# Side-chain changes in a minibinder against SecB

A lysine on a helix of the protein-export protein SecB, from Enterobacterales, stands out as the only positively charged residue in a largely nonpolar site. The trials below vary a 64-residue minibinder directed at that site. All structures and binding outcomes are computed predictions, not measurements.

Target sequence: MSTQDKTDMMFQIQRIYTKDISFEAPNAVDFFQKDTQPEVMVNLETKSEKLADNLFEVVLSIDVEAIFDEKTAFIGEVKQAGIFSIEGIEDAKLEHCLGAYCPNLLFPYAQECISNLVSRGTFPPLNLAPVNFDALFMNYLQKKTSFGDPALLAAGSCRIT

Starting binder: SYYMLFYQDKNGNVYLIDEIDADLGLSDEEVIEKFFEAAKDNGLDEFIILFPGGRIFIIMPLPN

In silico complex, binder last:
């Protein structure tokens, strides 16, 4: 239990970097000749790994696929990562930090990368709306059964300086 | 645990539209199809699905 060291909490970004990017446009010519608006499917996944005491890597993976006439216009992939120093929080507060706060920090970098990849194919700009990771994470915790205390979830947001 | 269908407005407010109990044994694909129908019934052309494992799936039109 680290709750008695709350005044010693620390959060620091050590590094933000891209681990992987890819882009392909297999039916670009067909798309450029059409007057059809594609539908975009976006898949987001966050993974975290403890590297050492108080040191974590969080990876935000974003996969985008745009479909028109049952064909792929483009596929883009970004794995955007950060290394974070996190002290003085444990359990639910740490889980929220890794599952919501860190992905929030990584998202603008990943979105910029995706937007850049899509623009390189001369497709219409793809700007993902900011995802409310805090709200989604709170709903995830309430349904996971282990953390059903709303007061803890509301008060347990990671305090970041 | 649950699959959850959300709508997020321009201000970042998140609204739960539907949910499906993962214990029902439906596949991810079956759940996605049901949520596409639920989104259409609610007039949504963009929405968010949260999977029991924390994976997020977003549907959106390409903006002008």

The binder's fourth strand pairs with a target strand, with backbone hydrogen bonds from binder I56, I58 and M60 to target L44, V42 and V40. Its first two strands meet the helix carrying the lysine, target K143, which forms a salt bridge with binder E19. Each trial modifies the current lead, initially this design, and is compared with it.

## Trial 1: F57->K

Binder F57, on the fourth strand, rests against target M41. Predicted affinity following F57->K turns out essentially unchanged, and the change is not kept. Lysine retains the M41 contact and hydrogen-bonds to target N43, suggesting that a ring is dispensable here.

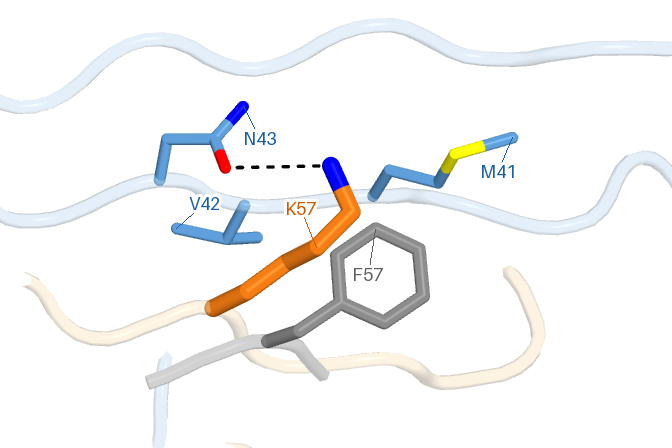
F57->K beside target M41 and N43, with the old side chain gray, the new one orange and target residues blue. Dashes in these pictures mark polar contacts in a single prediction; only those that persist from model to model count as bonds in the text.

## Trial 2: L62->Y

Binder L62, in the loop after that strand, contacts target P38, V40, F74, P124 and L126. Once L62->Y is introduced, the design becomes a far tighter predicted binder and the current lead. Tyrosine additionally reaches target F31, E39 and A66 and hydrogen-bonds to the P124 backbone, while its own backbone pairs with P38. The ring probably fills this nonpolar pocket more fully, anchored by its hydroxyl.

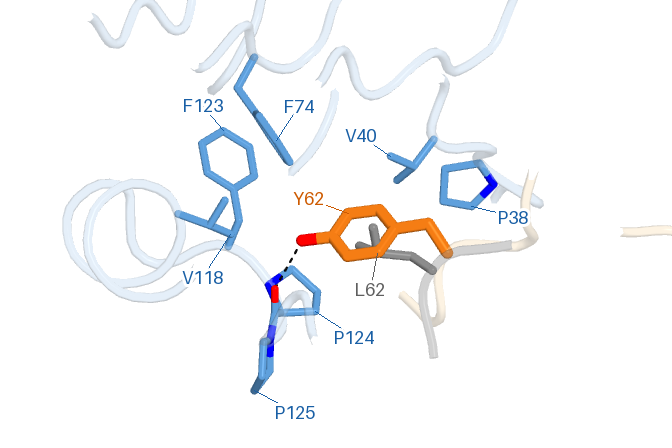
L62->Y among target P38, V40, F74 and P124.

## Trial 3: I17->V

Binder I17, on the second strand, has no lasting target contact. After I17->V, the binder shows parity in predicted affinity with the current lead, which stands. Valine only grazes target R159 and I160, consistent with a peripheral position.

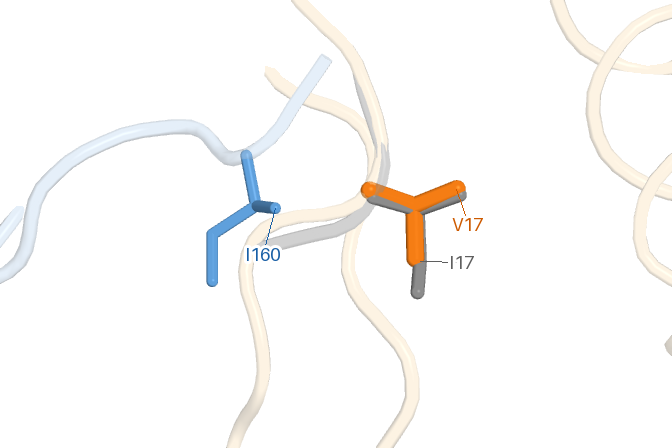
I17->V near target I160.

## Trial 4: L16->N + M60->I + Y62->V

Binder L16 lies off the interface, M60 contacts target V40 and L128, and Y62 occupies the pocket. Predicted affinity for this combination is severely compromised, and it is dropped. The binder shifts: N16 brushes target N139, I60 touches target V42 but loses the V40 backbone bond, and V62 reaches only target Q37 and P38. The emptied pocket is a plausible cause, though this trial cannot separate the changes.

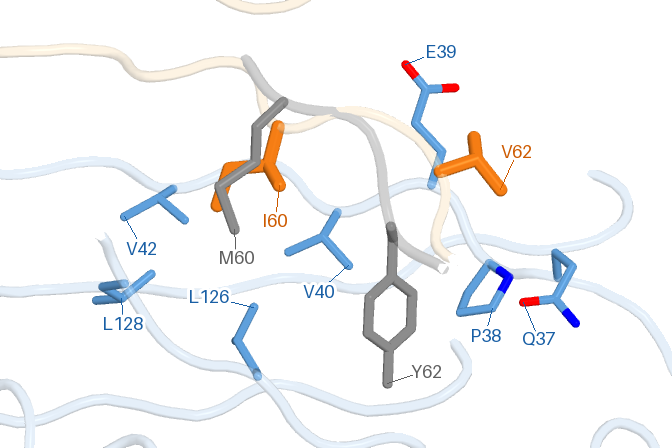
Y62->V + M60->I near target Q37, P38, V40 and V42, with the old binder superimposed on the new pose.

## Trial 5: M4->E

Binder M4, on the first strand, lies against target N139 and K143. With M4->E, modelled binding stays about where it was, and methionine is retained. Glutamate hydrogen-bonds to N139, perhaps offsetting the lost packing.

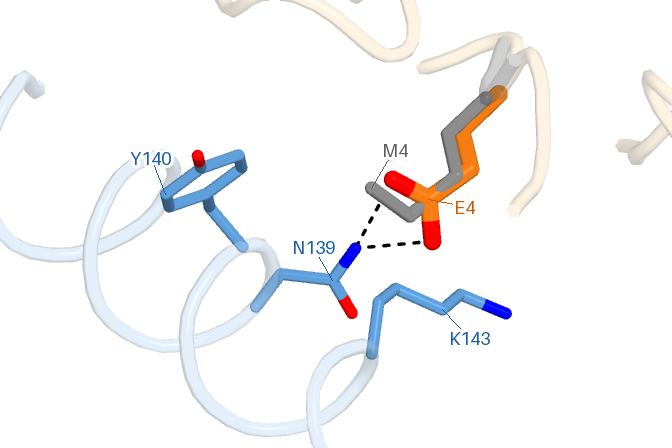
M4->E beside target N139, Y140 and K143.

## Trial 6: Y62->V

Binder Y62 reaches into the pocket lined by target V40, F74 and P124. Predicted affinity following Y62->V alone turns out far lower, so tyrosine stays. Valine touches only target P38 and appears too short for the pocket. This change therefore suffices for a large loss without its partners from trial 4.

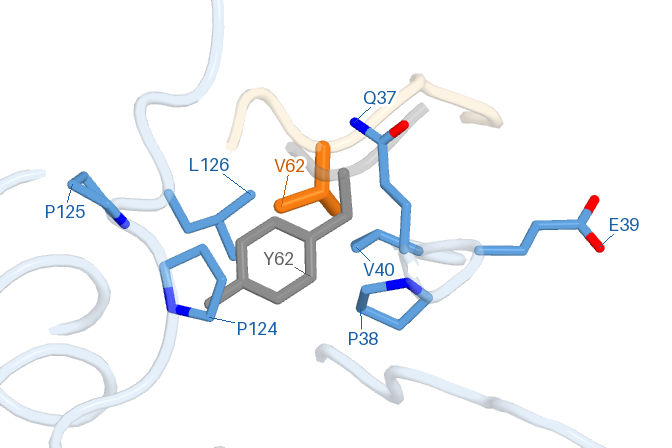
Y62->V near target P38, V40, P124 and L126.

## Trial 7: F57->H

In the current lead, binder F57 contacts target M41 and N43. Once F57->H is introduced, the design becomes a weaker predicted binder and is set aside. Histidine keeps N43 but loses M41. Lysine preserved that contact, so nonpolar packing against the methionine may matter more than aromatic character.

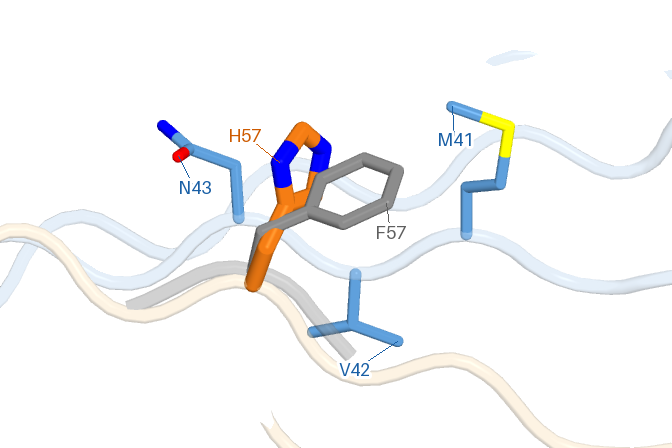
F57->H beside target M41 and N43.

## Trial 8: Y7->F + I56->V + M60->V

Binder Y7 has no stable target contact, I56 meets target L44, F133 and L136, and M60 meets target V40 and L128. After these changes, computed affinity is on a par with the current lead, and none is kept. F7 remains off the interface, V56 loses F133, and V60 loses L128 and the backbone bond to V40. New contacts elsewhere, including binder N64 with target L126 and N127, may compensate.

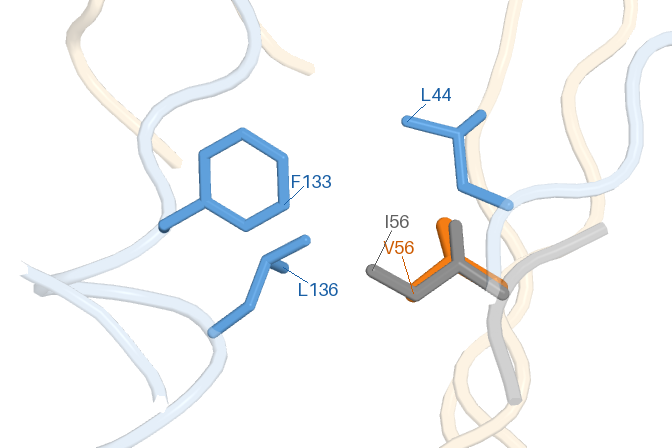
I56->V among target L44, F133 and L136.

## Trial 9: F36->R

F36, on the binder's helix, makes no persistent contact with SecB. Predicted affinity for F36->R is improved, and the variant becomes the current lead. Arginine forms a salt bridge with target E39. Its length and positive charge probably let the helix engage this acidic residue on the paired strand.

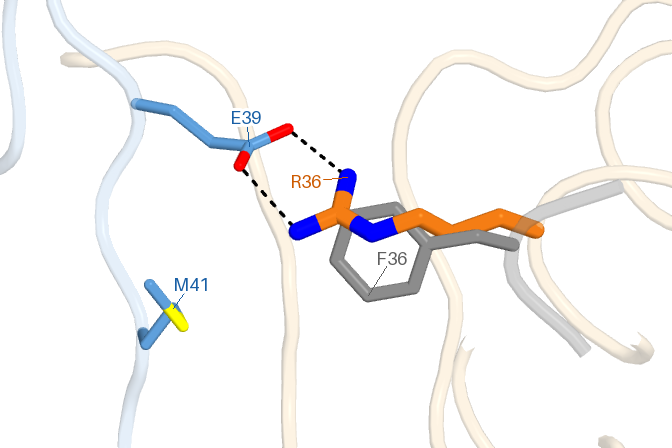
F36->R near target E39 and M41.

## Trial 10: L50->A

Binder L50, on the third strand, sits against target Y140. With L50->A, modelled binding gets worse, and leucine stays. Alanine has no lasting target contact, presumably because its methyl group cannot reach the ring.

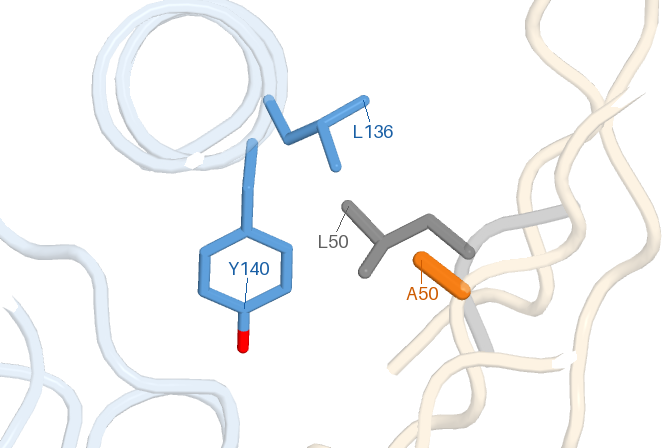
L50->A near target L136 and Y140.

## Trial 11: G54->Y

Binder G54, at the start of the fourth strand, only brushes target Y140. Predicted affinity following G54->Y turns out higher, and the change is carried forward. Tyrosine lies against target G99, F137 and Y140 and hydrogen-bonds to the G99 backbone. It likely covers an aromatic patch that glycine leaves open.

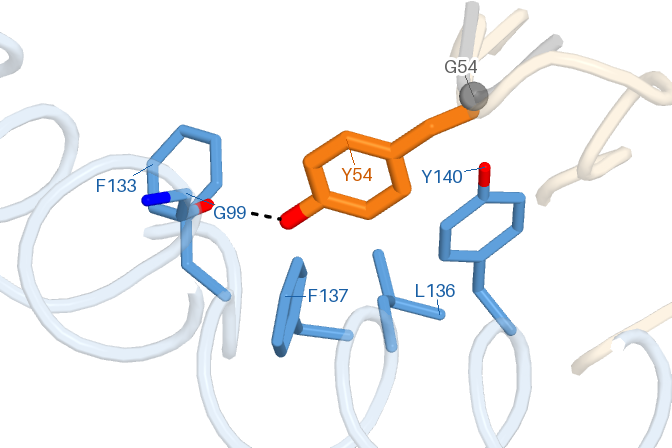
G54->Y among target G99, F137 and Y140.

## Trial 12: Y54->E

Binder Y54 spans target G99, F137 and Y140. Once Y54->E is introduced, the design becomes a far weaker predicted binder and is discarded. Glutamate scarcely reaches F137 and loses the G99 hydrogen bond. A charged carboxylate is probably a poor match for this aromatic surface.

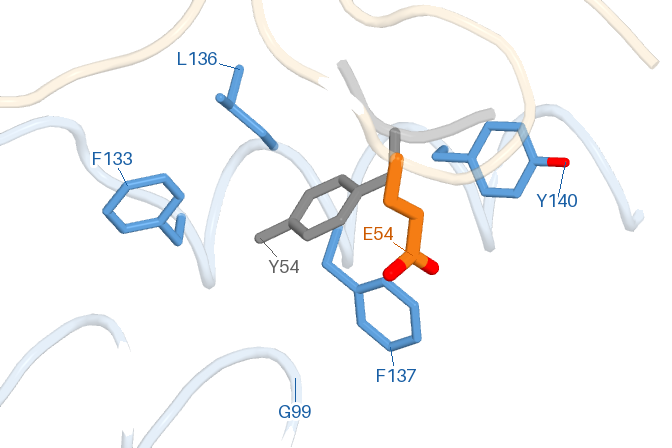
Y54->E near target G99, F137 and Y140.

## Trial 13: F47->Y + F57->L + N64->L

Binder F47, on the third strand, is off the interface, F57 touches target M41 and N43, and the terminal N64 touches target F31 and P38. After these changes, the binder shows a predicted gain in affinity and replaces the current lead. Y47 makes no stable contact, L57 keeps M41, and L64 meets target P38 and P124. Binder I59, P61 and P63 gain contacts with target M41, Q37 and L126, respectively. Better nonpolar packing around the tail may contribute, but no single change can be credited.

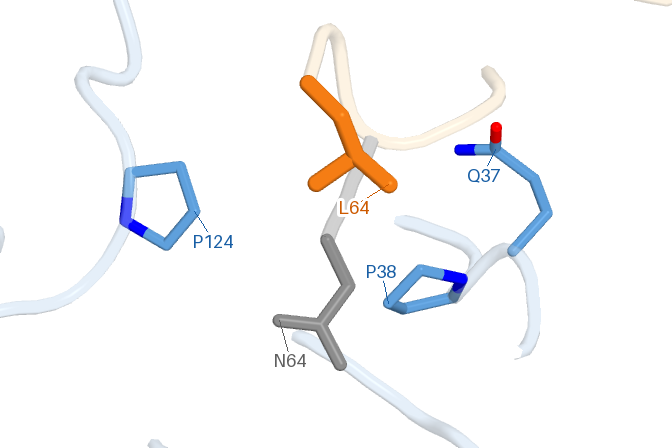
N64->L near target Q37, P38 and P124, with the old binder superimposed on the new pose.

## Trial 14: Y62->T

Binder Y62 fills the pocket around target F74 and bonds to the target P124 backbone. Predicted affinity for Y62->T is compromised, and tyrosine is retained. Threonine touches target P38 and V40 and hydrogen-bonds to the P38 backbone, which apparently cannot replace the ring's deeper contacts.

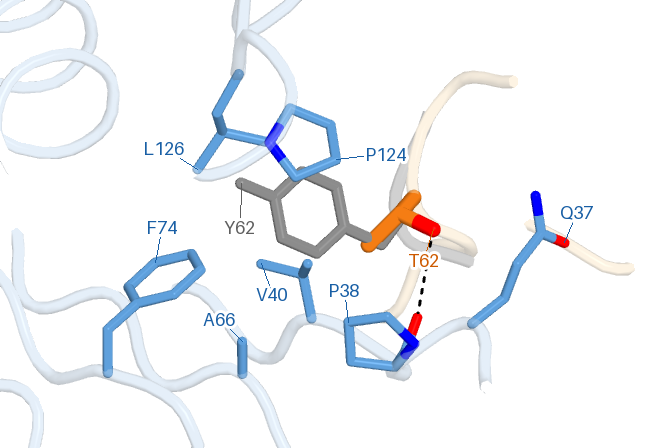
Y62->T among target P38, V40, F74 and P124.

## Trial 15: G53->E

Binder G53, in the loop before the fourth strand, grazes target Y140. With G53->E, computed binding stays roughly where it was, and glycine remains. Glutamate also only grazes Y140, so its charge probably stays exposed to solvent.

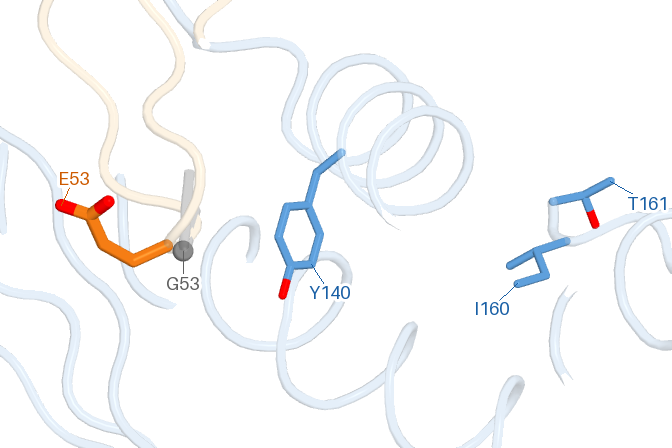
G53->E near target Y140, I160 and T161.

## Trial 16: Q8->Y + L57->I + I59->H

Binder Q8 hydrogen-bonds to the backbone of target P130 and N132, L57 touches target M41, and I59 touches target E39 and M41. Predicted affinity following these changes turns out far lower, and all are dropped. Y8 meets target V131 and keeps the N132 bond but loses the one to P130. I57 retains M41, whereas H59 loses it and hydrogen-bonds to E39. The lost bond and reduced cover of M41 may both matter, but their shares are unresolved.

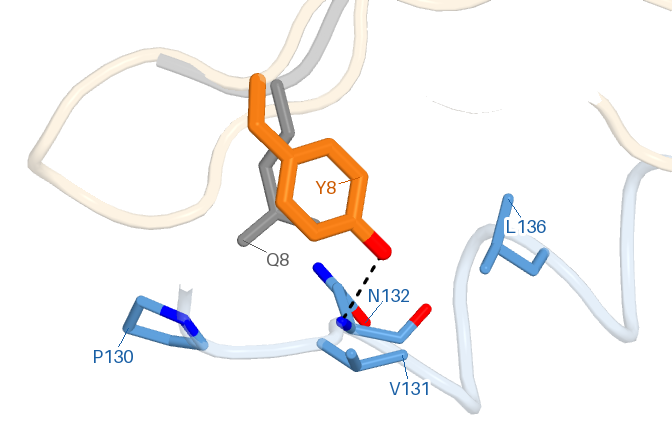
Q8->Y beside target P130, V131 and N132.

## Trial 17: G53->Y + Y54->I + P61->Y

Binder G53 brushes target Y140, Y54 covers the aromatic patch, and P61 touches target Q37. Once these changes are introduced, the design becomes a much weaker predicted binder, and the current lead stands. Y53 has no stable contact, Y61 still touches Q37, and I54 leaves the patch for target L152. Loss of the tyrosine contacts would fit trial 12, although the other changes may contribute.

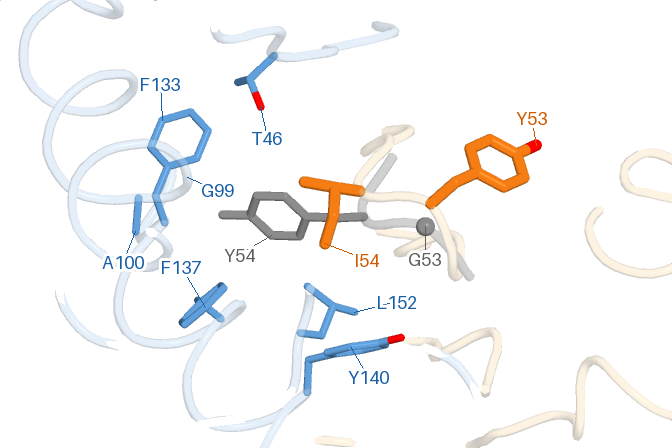
Y54->I + G53->Y near target G99, F137, Y140 and L152.

## Trial 18: I56->M

Binder I56 pairs with the backbone of target L44 and nestles among L44, F133 and L136. After I56->M, the binder shows a loss in predicted affinity, and isoleucine stays. Methionine keeps the pairing but loses F133, while binder I48 and I58 lose packing against target L136 and L44. Valine also lost F133 in trial 8 without a net penalty, so that contact alone is an incomplete explanation. A beta-branched side chain may better support the strand and its neighbours.

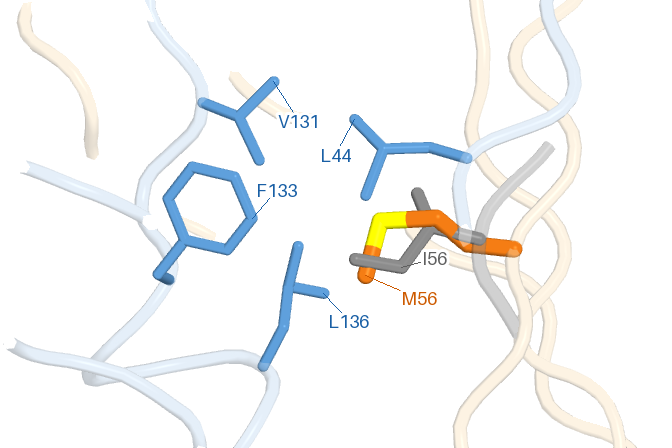
I56->M among target L44, F133 and L136.

## The resulting design

The best design is the lead from trial 13, carrying F36->R + F47->Y + G54->Y + F57->L + L62->Y + N64->L. It is predicted to bind far better than the start, and its interface is modelled with confidence.

Final binder: SYYMLFYQDKNGNVYLIDEIDADLGLSDEEVIEKFREAAKDNGLDEYIILFPGYRILIIMPYPL

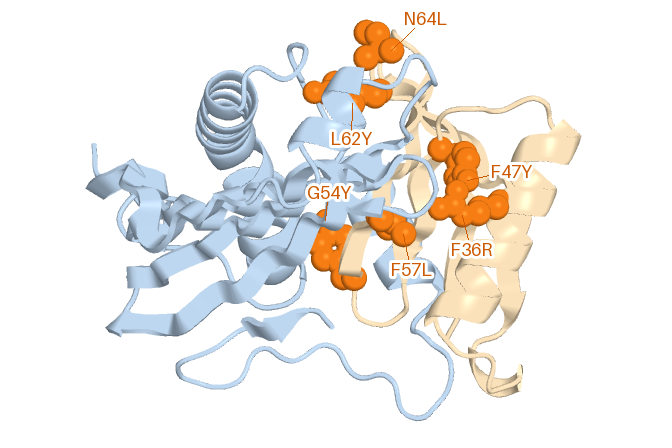
The final complex, with the target pale blue, the binder pale orange and side chains that differ from the start as orange spheres.

## What SecB wants from a binder

The predictions favor a strand paired with target V40 to L44 and anchored by a tyrosine near each end. Binder Y62 fills the pocket around target F74 and P124, Y54 covers target F137 and Y140, and each hydrogen-bonds to the target backbone. Between them, the favored binder side chains are nonpolar: beta-branched at 56 and able to cover target M41 at 57 and probably 59. Binder R36 adds a salt bridge to target E39, and binder L50 supplies packing against target Y140.

Binder positions 4, 17 and 53 tolerate the single changes tried, without predicted benefit. The predictions disfavor short side chains at 50 and 62, glutamate at 54, methionine at 56 and histidine at 57, all of which give up contact with nonpolar parts of SecB.